# Substitutions in a minibinder against a Sphingomonas LuxR family regulator

An aspartate at the end of a run of hydrophobic strand residues marks the site studied here, on a LuxR family transcriptional regulator from Sphingomonas. The 74-residue minibinder pairs its first strand with this target strand and lays its first helix against a target helix. All structures are computed, and every statement about binding rests on a prediction for the interface, not a measurement.

Target sequence: MRIVEQGTIDLLIIDVCMSEGGGLHVLRTMRAGGNRLPVIFLTVGLKPVETMEAVNLGVNGIVLKHSDPENLLTCIEAVTRGDTWIDPTILESALRRSLTAHTVPVLPKYNLTRRQEEIVRLVGEGLRNREIGQRCGLTEGTIKLHLHRIYSTLGIQSRAQLIMMLAAESL

Starting binder: ERLEKFSEEALEYLEILEKAFKKKFKNNSGKRKSLKILIFFFDDSNGNYSAVIVEFTFDDDGSLTVFPSLVSPQ

This is the structural model for those sequences.
């Protein structure tokens, strides 16, 4: 099954089934052989471990099967221009599962304050700034200020980057 | 008939891809592109999978031609 080596394929879409890691095997094999063909995973759901492995292997896109059809189009457009597009819900779900077993500090390598750790954890749970403020007894604007400083401390620039960092640390 | 070998899920994704490319290239006047997409579909009942190569080609009037091909190594 060396189909991806047969020629002029521009894009590979893998329908990833929950019951096995067959799509991950294909990606792993391709990247180990130096094949850089853009790969999109199309899935009903991806386990947190599988999501992290796909990202580490250099997956180019992950799209939920039952999401808005525009997401697949957006993903294809991004990937064909060399960008990466991963459904934020998949990233948040992977991070949420990791954090629900959280007997350890989030991002222990960084000297985050207790408040910063609390805010980062709530971001990982999928809460928006207003919701985080309600949990912390702070305004949405104050949460934005905390996040700006957190991003600076972590050397990142966005919520999406924070979520990806949290998912990577859970490995 | 040949489509009877595809899962219902595979057919749904072919429809989604067709709509997506029609929408994208509808706004791409004067440009023509073809795109060959290899799609793996996994049959989890036996751990087997099937693969389809789908070529999307647009002609001058923006009409989309779709050529699905079943790939032999299943």
């Amino acid at each position: 099954m060396r189909i991806v080596e047969q020629g002029t394929i521009d894009l590979l879409i893998i329908d990833v089934c929950m019951s096995e890691g067959g799509g991950l095997h294909v990606l792993r094999t391709m990247r180990a052989g130096g094949n850089r063909l853009p790969v999109i995973f199309l899935t009903v759901g991806l386990k947190p471990v599988e999501t992290m492995e796909a990202v580490n292997l250099g997956v180019n896109g992950i799209v939920l099967k039952h999401s808005d059809p525009e997401n697949l189009l957006t993903c294809i457009e991004a990937v064909t221009r060399g960008d990466t597009w991963i459904d934020p819900t998949i990233l948040e779900s992977a991070l949420r599962r990791s954090l629900t077993a959280h007997t350890v500090p989030v991002l222990p390598k960084y000297n985050l304050t207790r408040r910063q750790e609390e805010i980062v954890r709530l971001v990982g749970e999928g809460l928006r700034n207003r919701e985080i403020g309600q949990r912390c007894g702070l305004t949405e604007g104050t949460i934005k200020l905390h996040l700006h400083r957190i991003y600076s401390t972590l050397g990142i620039q966005s919520r999406a980057q924070l979520i990806m960092m949290l998912a990577a640390e859970s490995l | 008939e040949r489509l009877e070998k595809f899962s219902e899920e595979a057919l749904e994704y072919l429809e989604i891809l067709e709509k997506a490319f029609k929408k994208k290239f509808k706004n791409n006047s004067g440009k023509r592109k073809s795109l060959k997409i290899l799609i793996f579909f996994f049959d989890d009942s036996n751990g087997n999978y099937s693969a389809v190569i789908v070529e999307f080609t647009f002609d001058d009037d923006g009409s989309l031609t779709v050529f699905p091909s079943l790939v032999s190594p299943q």

Substitutions always refer to the binder. Each variant is built on and compared with the current lead, initially the starting binder.

1. K23E changes a helix lysine paired with target Glu70, while F42V and I53K change strand residues contacting target Ile14 and Gly22, and Ile9, respectively. Predicted affinity is essentially unchanged, and none is kept. The salt bridge disappears, binder Val42 only grazes the target, and binder Lys53 still reaches Ile9. The lost contacts appear dispensable at this stage.

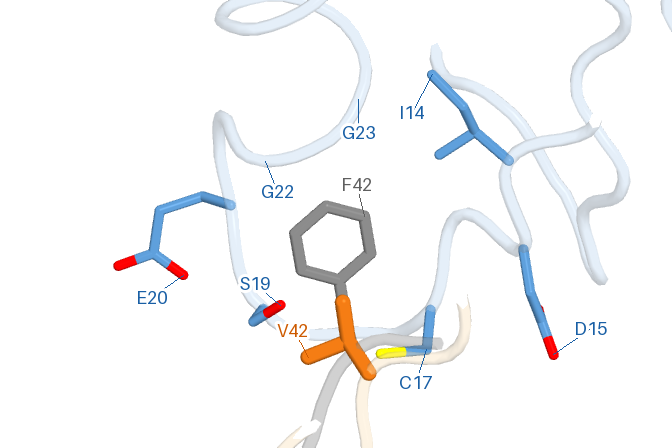
F42V near target Ile14, Asp15, Cys17 and Gly22, with the old side chain gray, the new one orange and target residues blue. Each close-up shows one of several predicted models, with close polar atoms joined by dashes; the discussion ignores those that don't recur across predictions.

2. L35K and K36M alter the start of the pairing strand, which touches target Thr8 through Leu11, and I53T replaces a residue against target Ile9. The calculation disfavors the variant, which is dropped. No reliable bound arrangement emerges, so contacts cannot explain the result.

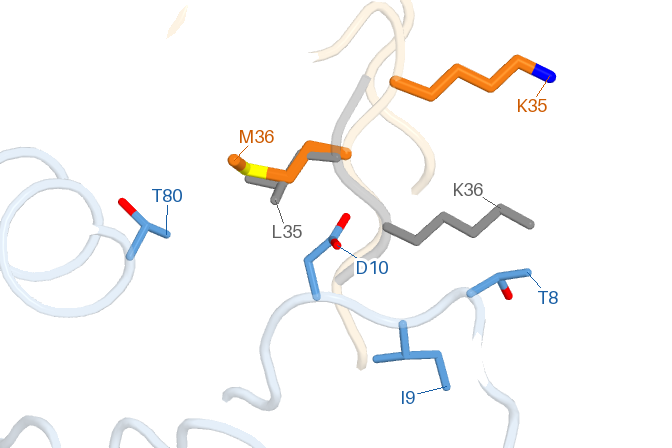
K36M and L35K near target Thr8, Ile9, Asp10 and Thr80.

3. F40Y and F42L modify strand phenylalanines lying against target Leu12, Ile14 and Gly22; Y49W enlarges a second-strand residue that brushes target Met1. Computed binding holds level, and the current lead stands. Binder Tyr40 contacts target Met1, Ile14 and Val26, binder Leu42 retains only Gly22, and binder Trp49 finds no lasting partner. Backbone pairing at position 40 survives, perhaps explaining the tolerance.

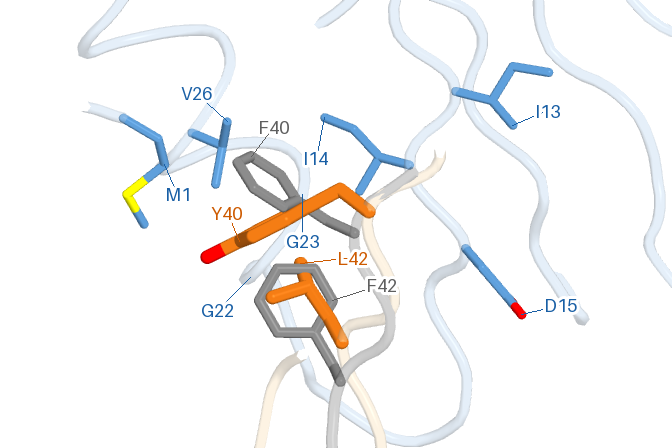
F40Y and F42L near target Met1, Ile14, Gly22 and Val26.

4. F42D alone replaces the ring resting on target Ile14 and Gly22. This variant is predicted to bind more tightly and becomes the current lead. Binder Asp42 contacts target Met18 and hydrogen-bonds to the backbone of Ser19, while binder Tyr13 gains hydrogen bonds to target Asp15 and Lys65. A short polar side chain probably suits this loop's backbone better than a hydrophobic one.

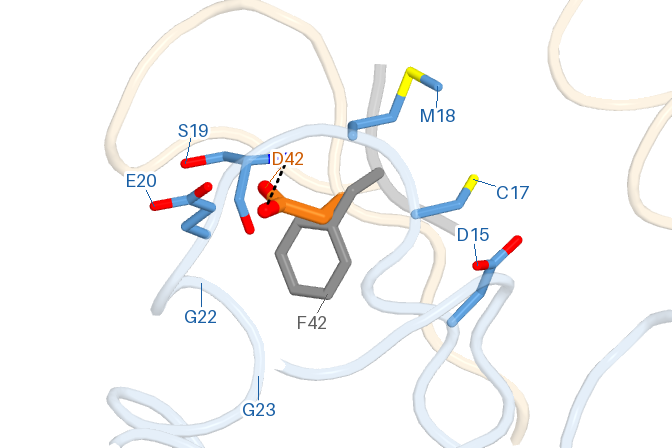
F42D near target Cys17, Met18, Ser19 and Gly22.

5. P73L changes a residue near the binder's C-terminus that has no persistent target contact. The calculation is indifferent, and proline stays. Leucine also remains unengaged, although binder Tyr49 gains a hydrogen bond to the backbone of target Gly23.

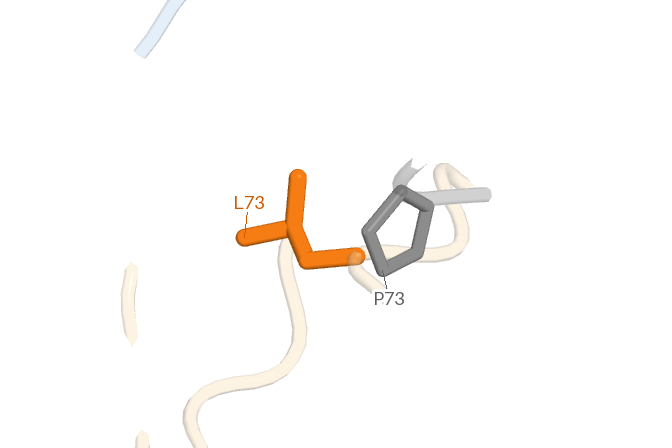
P73L, with no target residue near enough to draw.

6. A20V and K24F change helix residues touching target Leu73, and F40I removes a strand ring from target Leu12, Ile14 and Val26. Predicted affinity increases, and all three are carried forward. Binder Val20 spans target Leu72 and Leu73, and binder Phe24 covers target Ile76, Glu77 and Thr80. Binder Ile40 keeps Leu12 and the backbone pairing. Binder Asn27 and Arg32 also engage target Glu77 and Asp10, respectively. Fuller hydrophobic coverage of the target helix is a plausible cause, though no substitution is isolated.

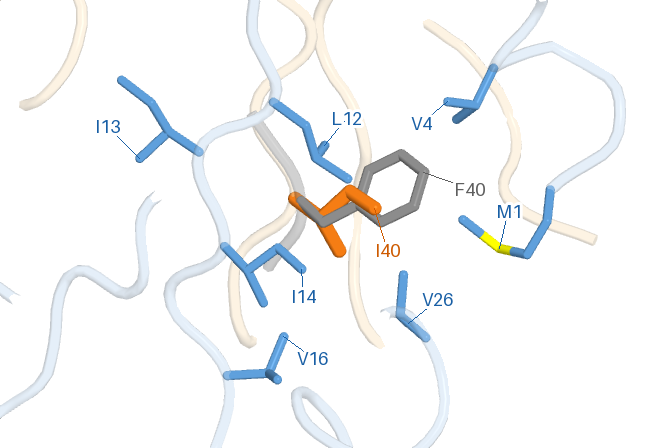
F40I near target Leu12, Ile14 and Val26.

7. F24Y adds a hydroxyl to the ring over target Ile76, Glu77 and Thr80. I37M and F41M change strand residues against target Leu11 and Ile13, and Asp15, respectively. Computed binding goes down, so the variant is set aside. Binder Tyr24 loses Thr80, Met37 loses Ile13, and Met41 scarcely reaches Asp15. Flexible methionines may fill this surface less well than the side chains they replace.

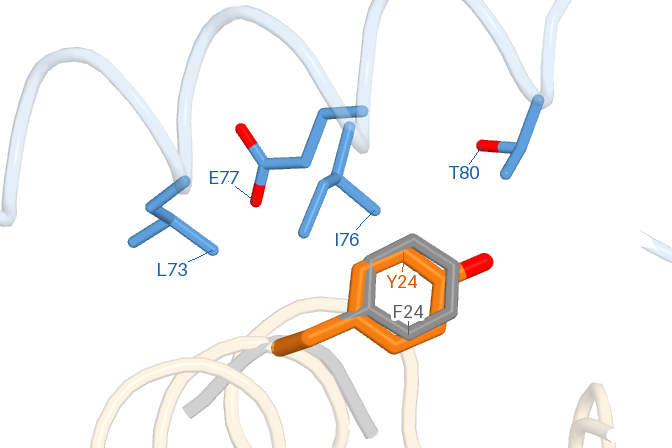
F24Y near target Leu73, Ile76, Glu77 and Thr80.

8. L35M changes a strand residue against target Asp10, Y49W one now against target Val16, and P73L the free proline. The combination is favored by the calculation and is adopted. Binder Met35 reaches target Leu11 and Thr80, binder Trp49 extends across target Val16, Gly22 and Val26, and binder Leu73 stays free. The added packing probably helps. Tryptophan had no steady partner in variant 3, so its fit may depend on the intervening changes.

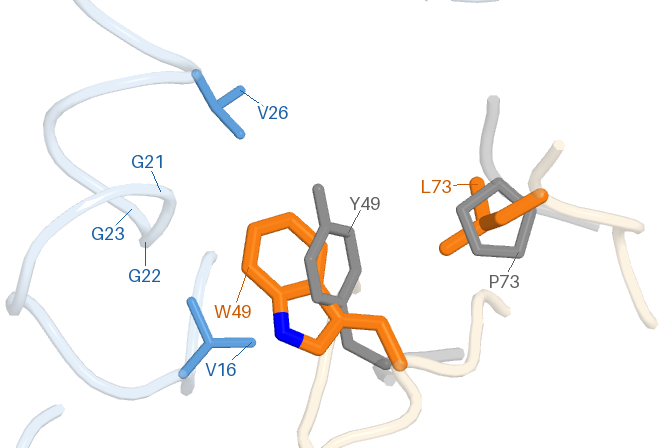
Y49W and P73L, with target Val16, Gly21, Gly22, Gly23 and Val26.

9. K36R replaces a strand lysine that contacts target Ile9 and bonds to Asp10 through the backbone. The substitution is expected to enhance affinity and joins the current lead. Arginine preserves those contacts and adds hydrogen bonds to the backbone of target Gln6 and Thr8. Its guanidinium group, with several donors, likely bridges this loop better than a single amine.

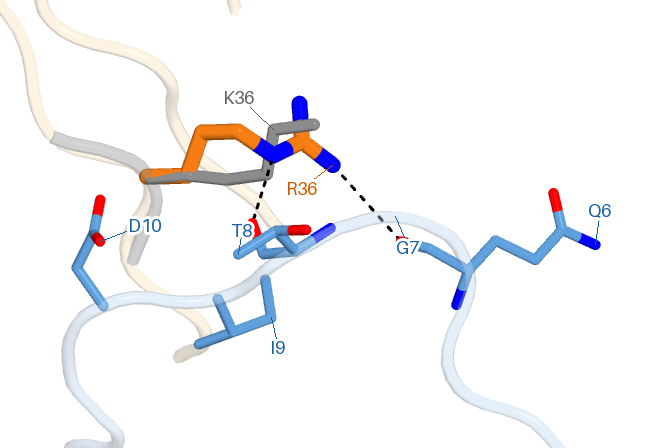
K36R near target Gln6, Thr8, Ile9 and Asp10.

10. R32Y replaces a loop arginine paired with target Asp10, and I37M the residue on target Leu11 and Ile13. D42S changes the aspartate now engaging target Asp15, Val16 and Cys17. Predicted affinity decreases sharply, and none is retained. The salt bridge and Ile13 contact vanish, binder Ser42 merely brushes target Met18, and binder Tyr13 loses Asp15. Weakened anchoring at both ends of the strand could account for the decline.

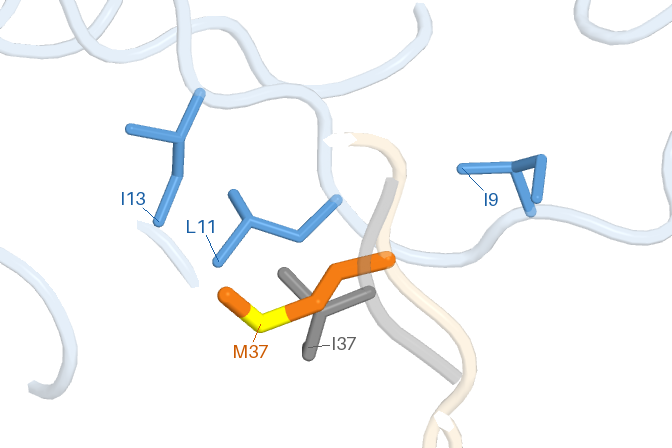
I37M near target Ile9, Leu11 and Ile13.

11. F24I removes the ring from target Ile76, Glu77 and Thr80, while L73F and Q74Y alter tail residues now touching target Met1 and Val4. The variant is predicted to bind far more weakly and is discarded. Binder Ile24 hardly reaches the helix, binder Asn27 releases target Glu77, and both new aromatics are largely disengaged. Isoleucine seems too short here, but the tail may share responsibility.

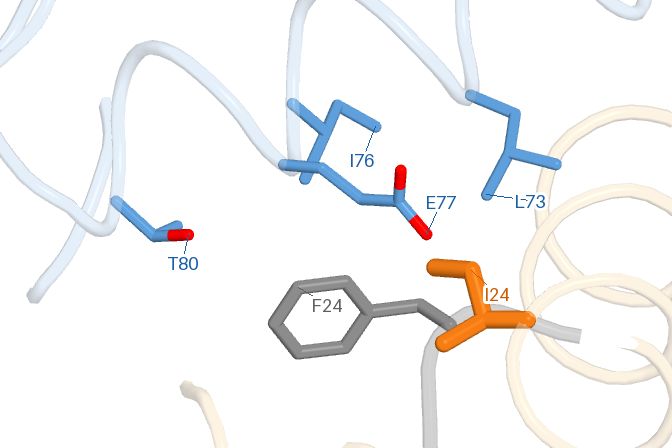
F24I near target Leu73, Ile76, Glu77 and Thr80.

12. N27R lengthens a helix residue hydrogen-bonded to target Glu77. Computed binding barely moves, and the current lead is unchanged. Arginine forms salt bridges with target Glu70 and Glu77 and lies against target Leu73. Such charge pairs may only just repay the cost of shedding water.

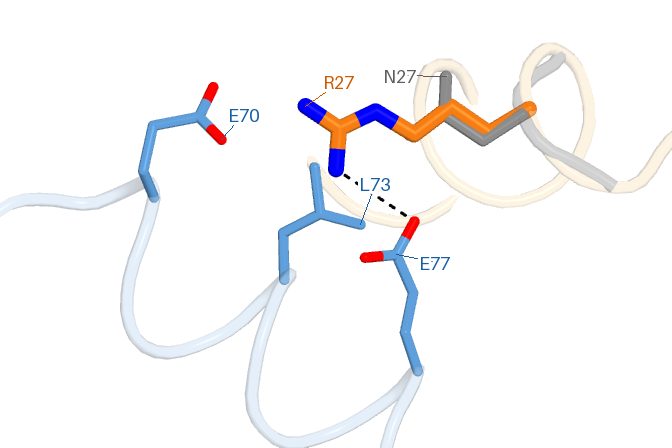
N27R near target Glu70, Leu73 and Glu77.

13. N27R, at the same Glu77 contact, is joined in the helix by E12K, which has no regular target partner, and F21M, against target Ile76. Computed binding goes up, and all three are kept. Binder Arg27 repeats its salt bridges, Met21 holds Ile76, and Lys12 stays free; binder Phe24 additionally reaches target Leu73. Since N27R alone is neutral, the gain probably requires one or both companions, but the contacts offer no clear explanation.

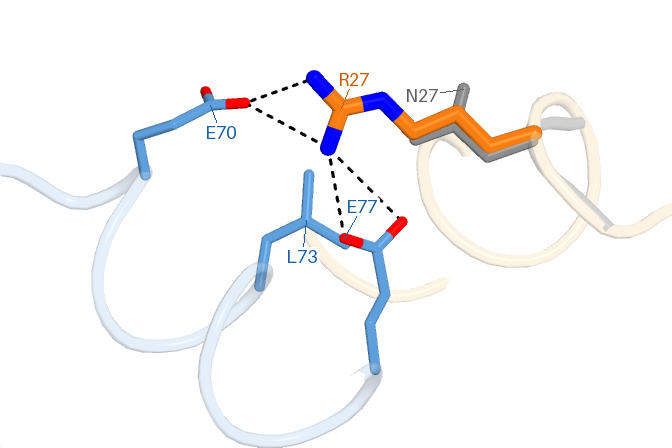
N27R with target Glu70, Leu73 and Glu77.

14. Y13D replaces the helix tyrosine hydrogen-bonded to target Asp15 and Lys65. L14V shortens its noncontacting neighbor, and I39V a strand residue on target Ile13. The calculation strongly disfavors this set, and it is not adopted. Binder Asp13 pairs with Lys65 but sits close to the like-charged Asp15. Binder Val39 keeps Ile13, while binder Asp42 loses target Val16 and Cys17. Charge repulsion is a likely contributor.

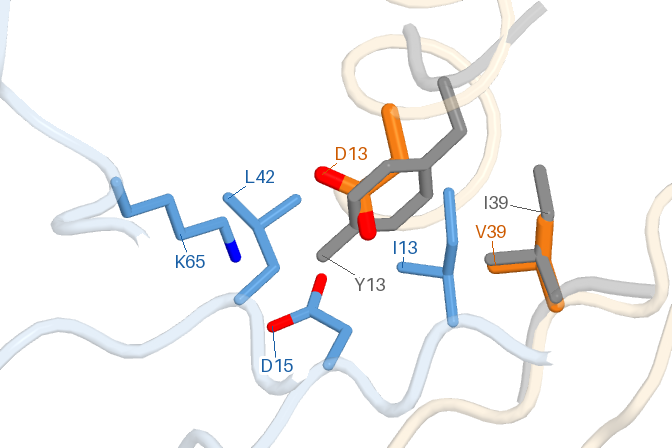
Y13D and I39V near target Ile13, Asp15, Leu42 and Lys65.

15. Y13D and I39V recur at the same contacts, now with K23E, which changes a lysine touching target Glu70 and Leu73. The set is expected to reduce affinity, and the current lead remains. The two aspartates again lie close, binder Asp42 loses the same contacts, and binder Glu23 forfeits the salt bridge. The repeated decline implicates the shared substitutions without separating them.

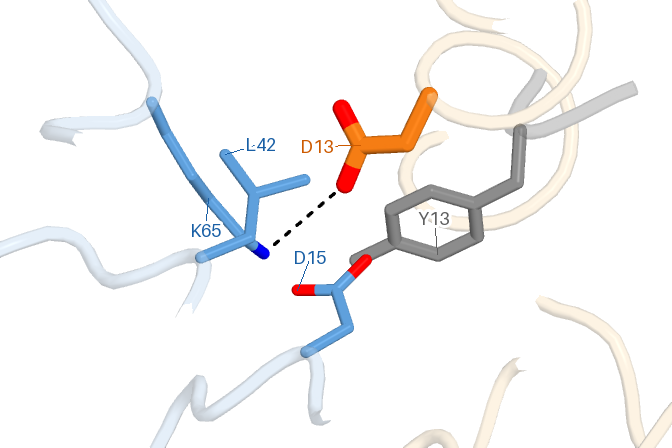
Y13D near target Asp15, Leu42 and Lys65.

16. I40V and F41W change strand residues against target Leu12 and Asp15, respectively, and V71N a loop residue grazing target Ile3. Computed binding goes down steeply, and the variant is dropped. Both strand positions keep their partners and binder Asn71 has none, but binder Tyr13 trades target Asp15 and Lys65 for Leu42 and Leu72. The bulkier tryptophan may displace that tyrosine.

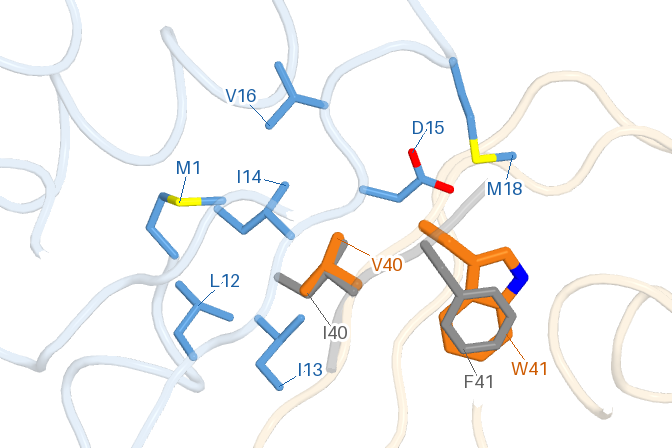
I40V and F41W near target Leu12, Ile13, Ile14 and Asp15.

Variant 13 is the best design overall, with a confidently modelled interface and much higher predicted affinity than the starting binder.

Final binder: ERLEKFSEEALKYLEILEKVMKKFFKRNSGKRKSMRILIIFDDDSNGNWSAVIVEFTFDDDGSLTVFPSLVSLQ

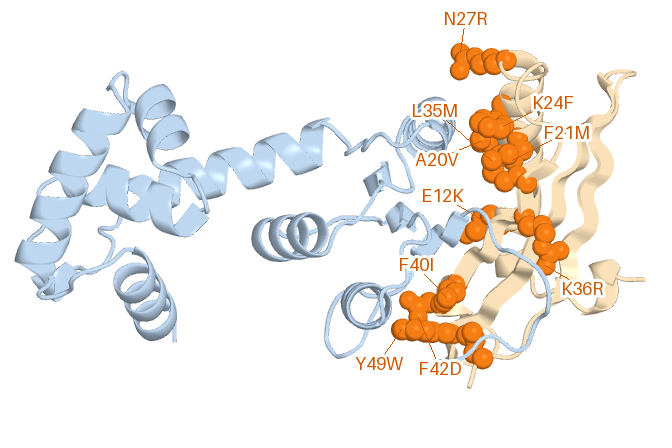
The final complex, with the target pale blue, the binder pale orange and side chains differing from the start as orange spheres.

The predictions favor a binder strand paired with the target from Asp10 to Asp15, with hydrophobic residues at binder positions 37 to 41 and polar anchors at either end. The best-supported anchors, each tested alone, are binder Arg36 and Asp42, which hydrogen-bond to target loop backbones. Combined substitutions also favor binder Val20 and Phe24 over target Leu72, Leu73 and Ile76, binder Met35 near target Thr80, and binder Trp49 over target Val16 and Val26. Binder Tyr13 appears well suited to bridging target Asp15 and Lys65. Basic residues complement target Asp10, Glu70 and Glu77, although extra salt bridges alone need not raise predicted affinity. The calculations argue against aspartate at binder position 13, methionine at 37, and replacing binder Phe24 or Phe41, with the caveat that each was tested only alongside other substitutions.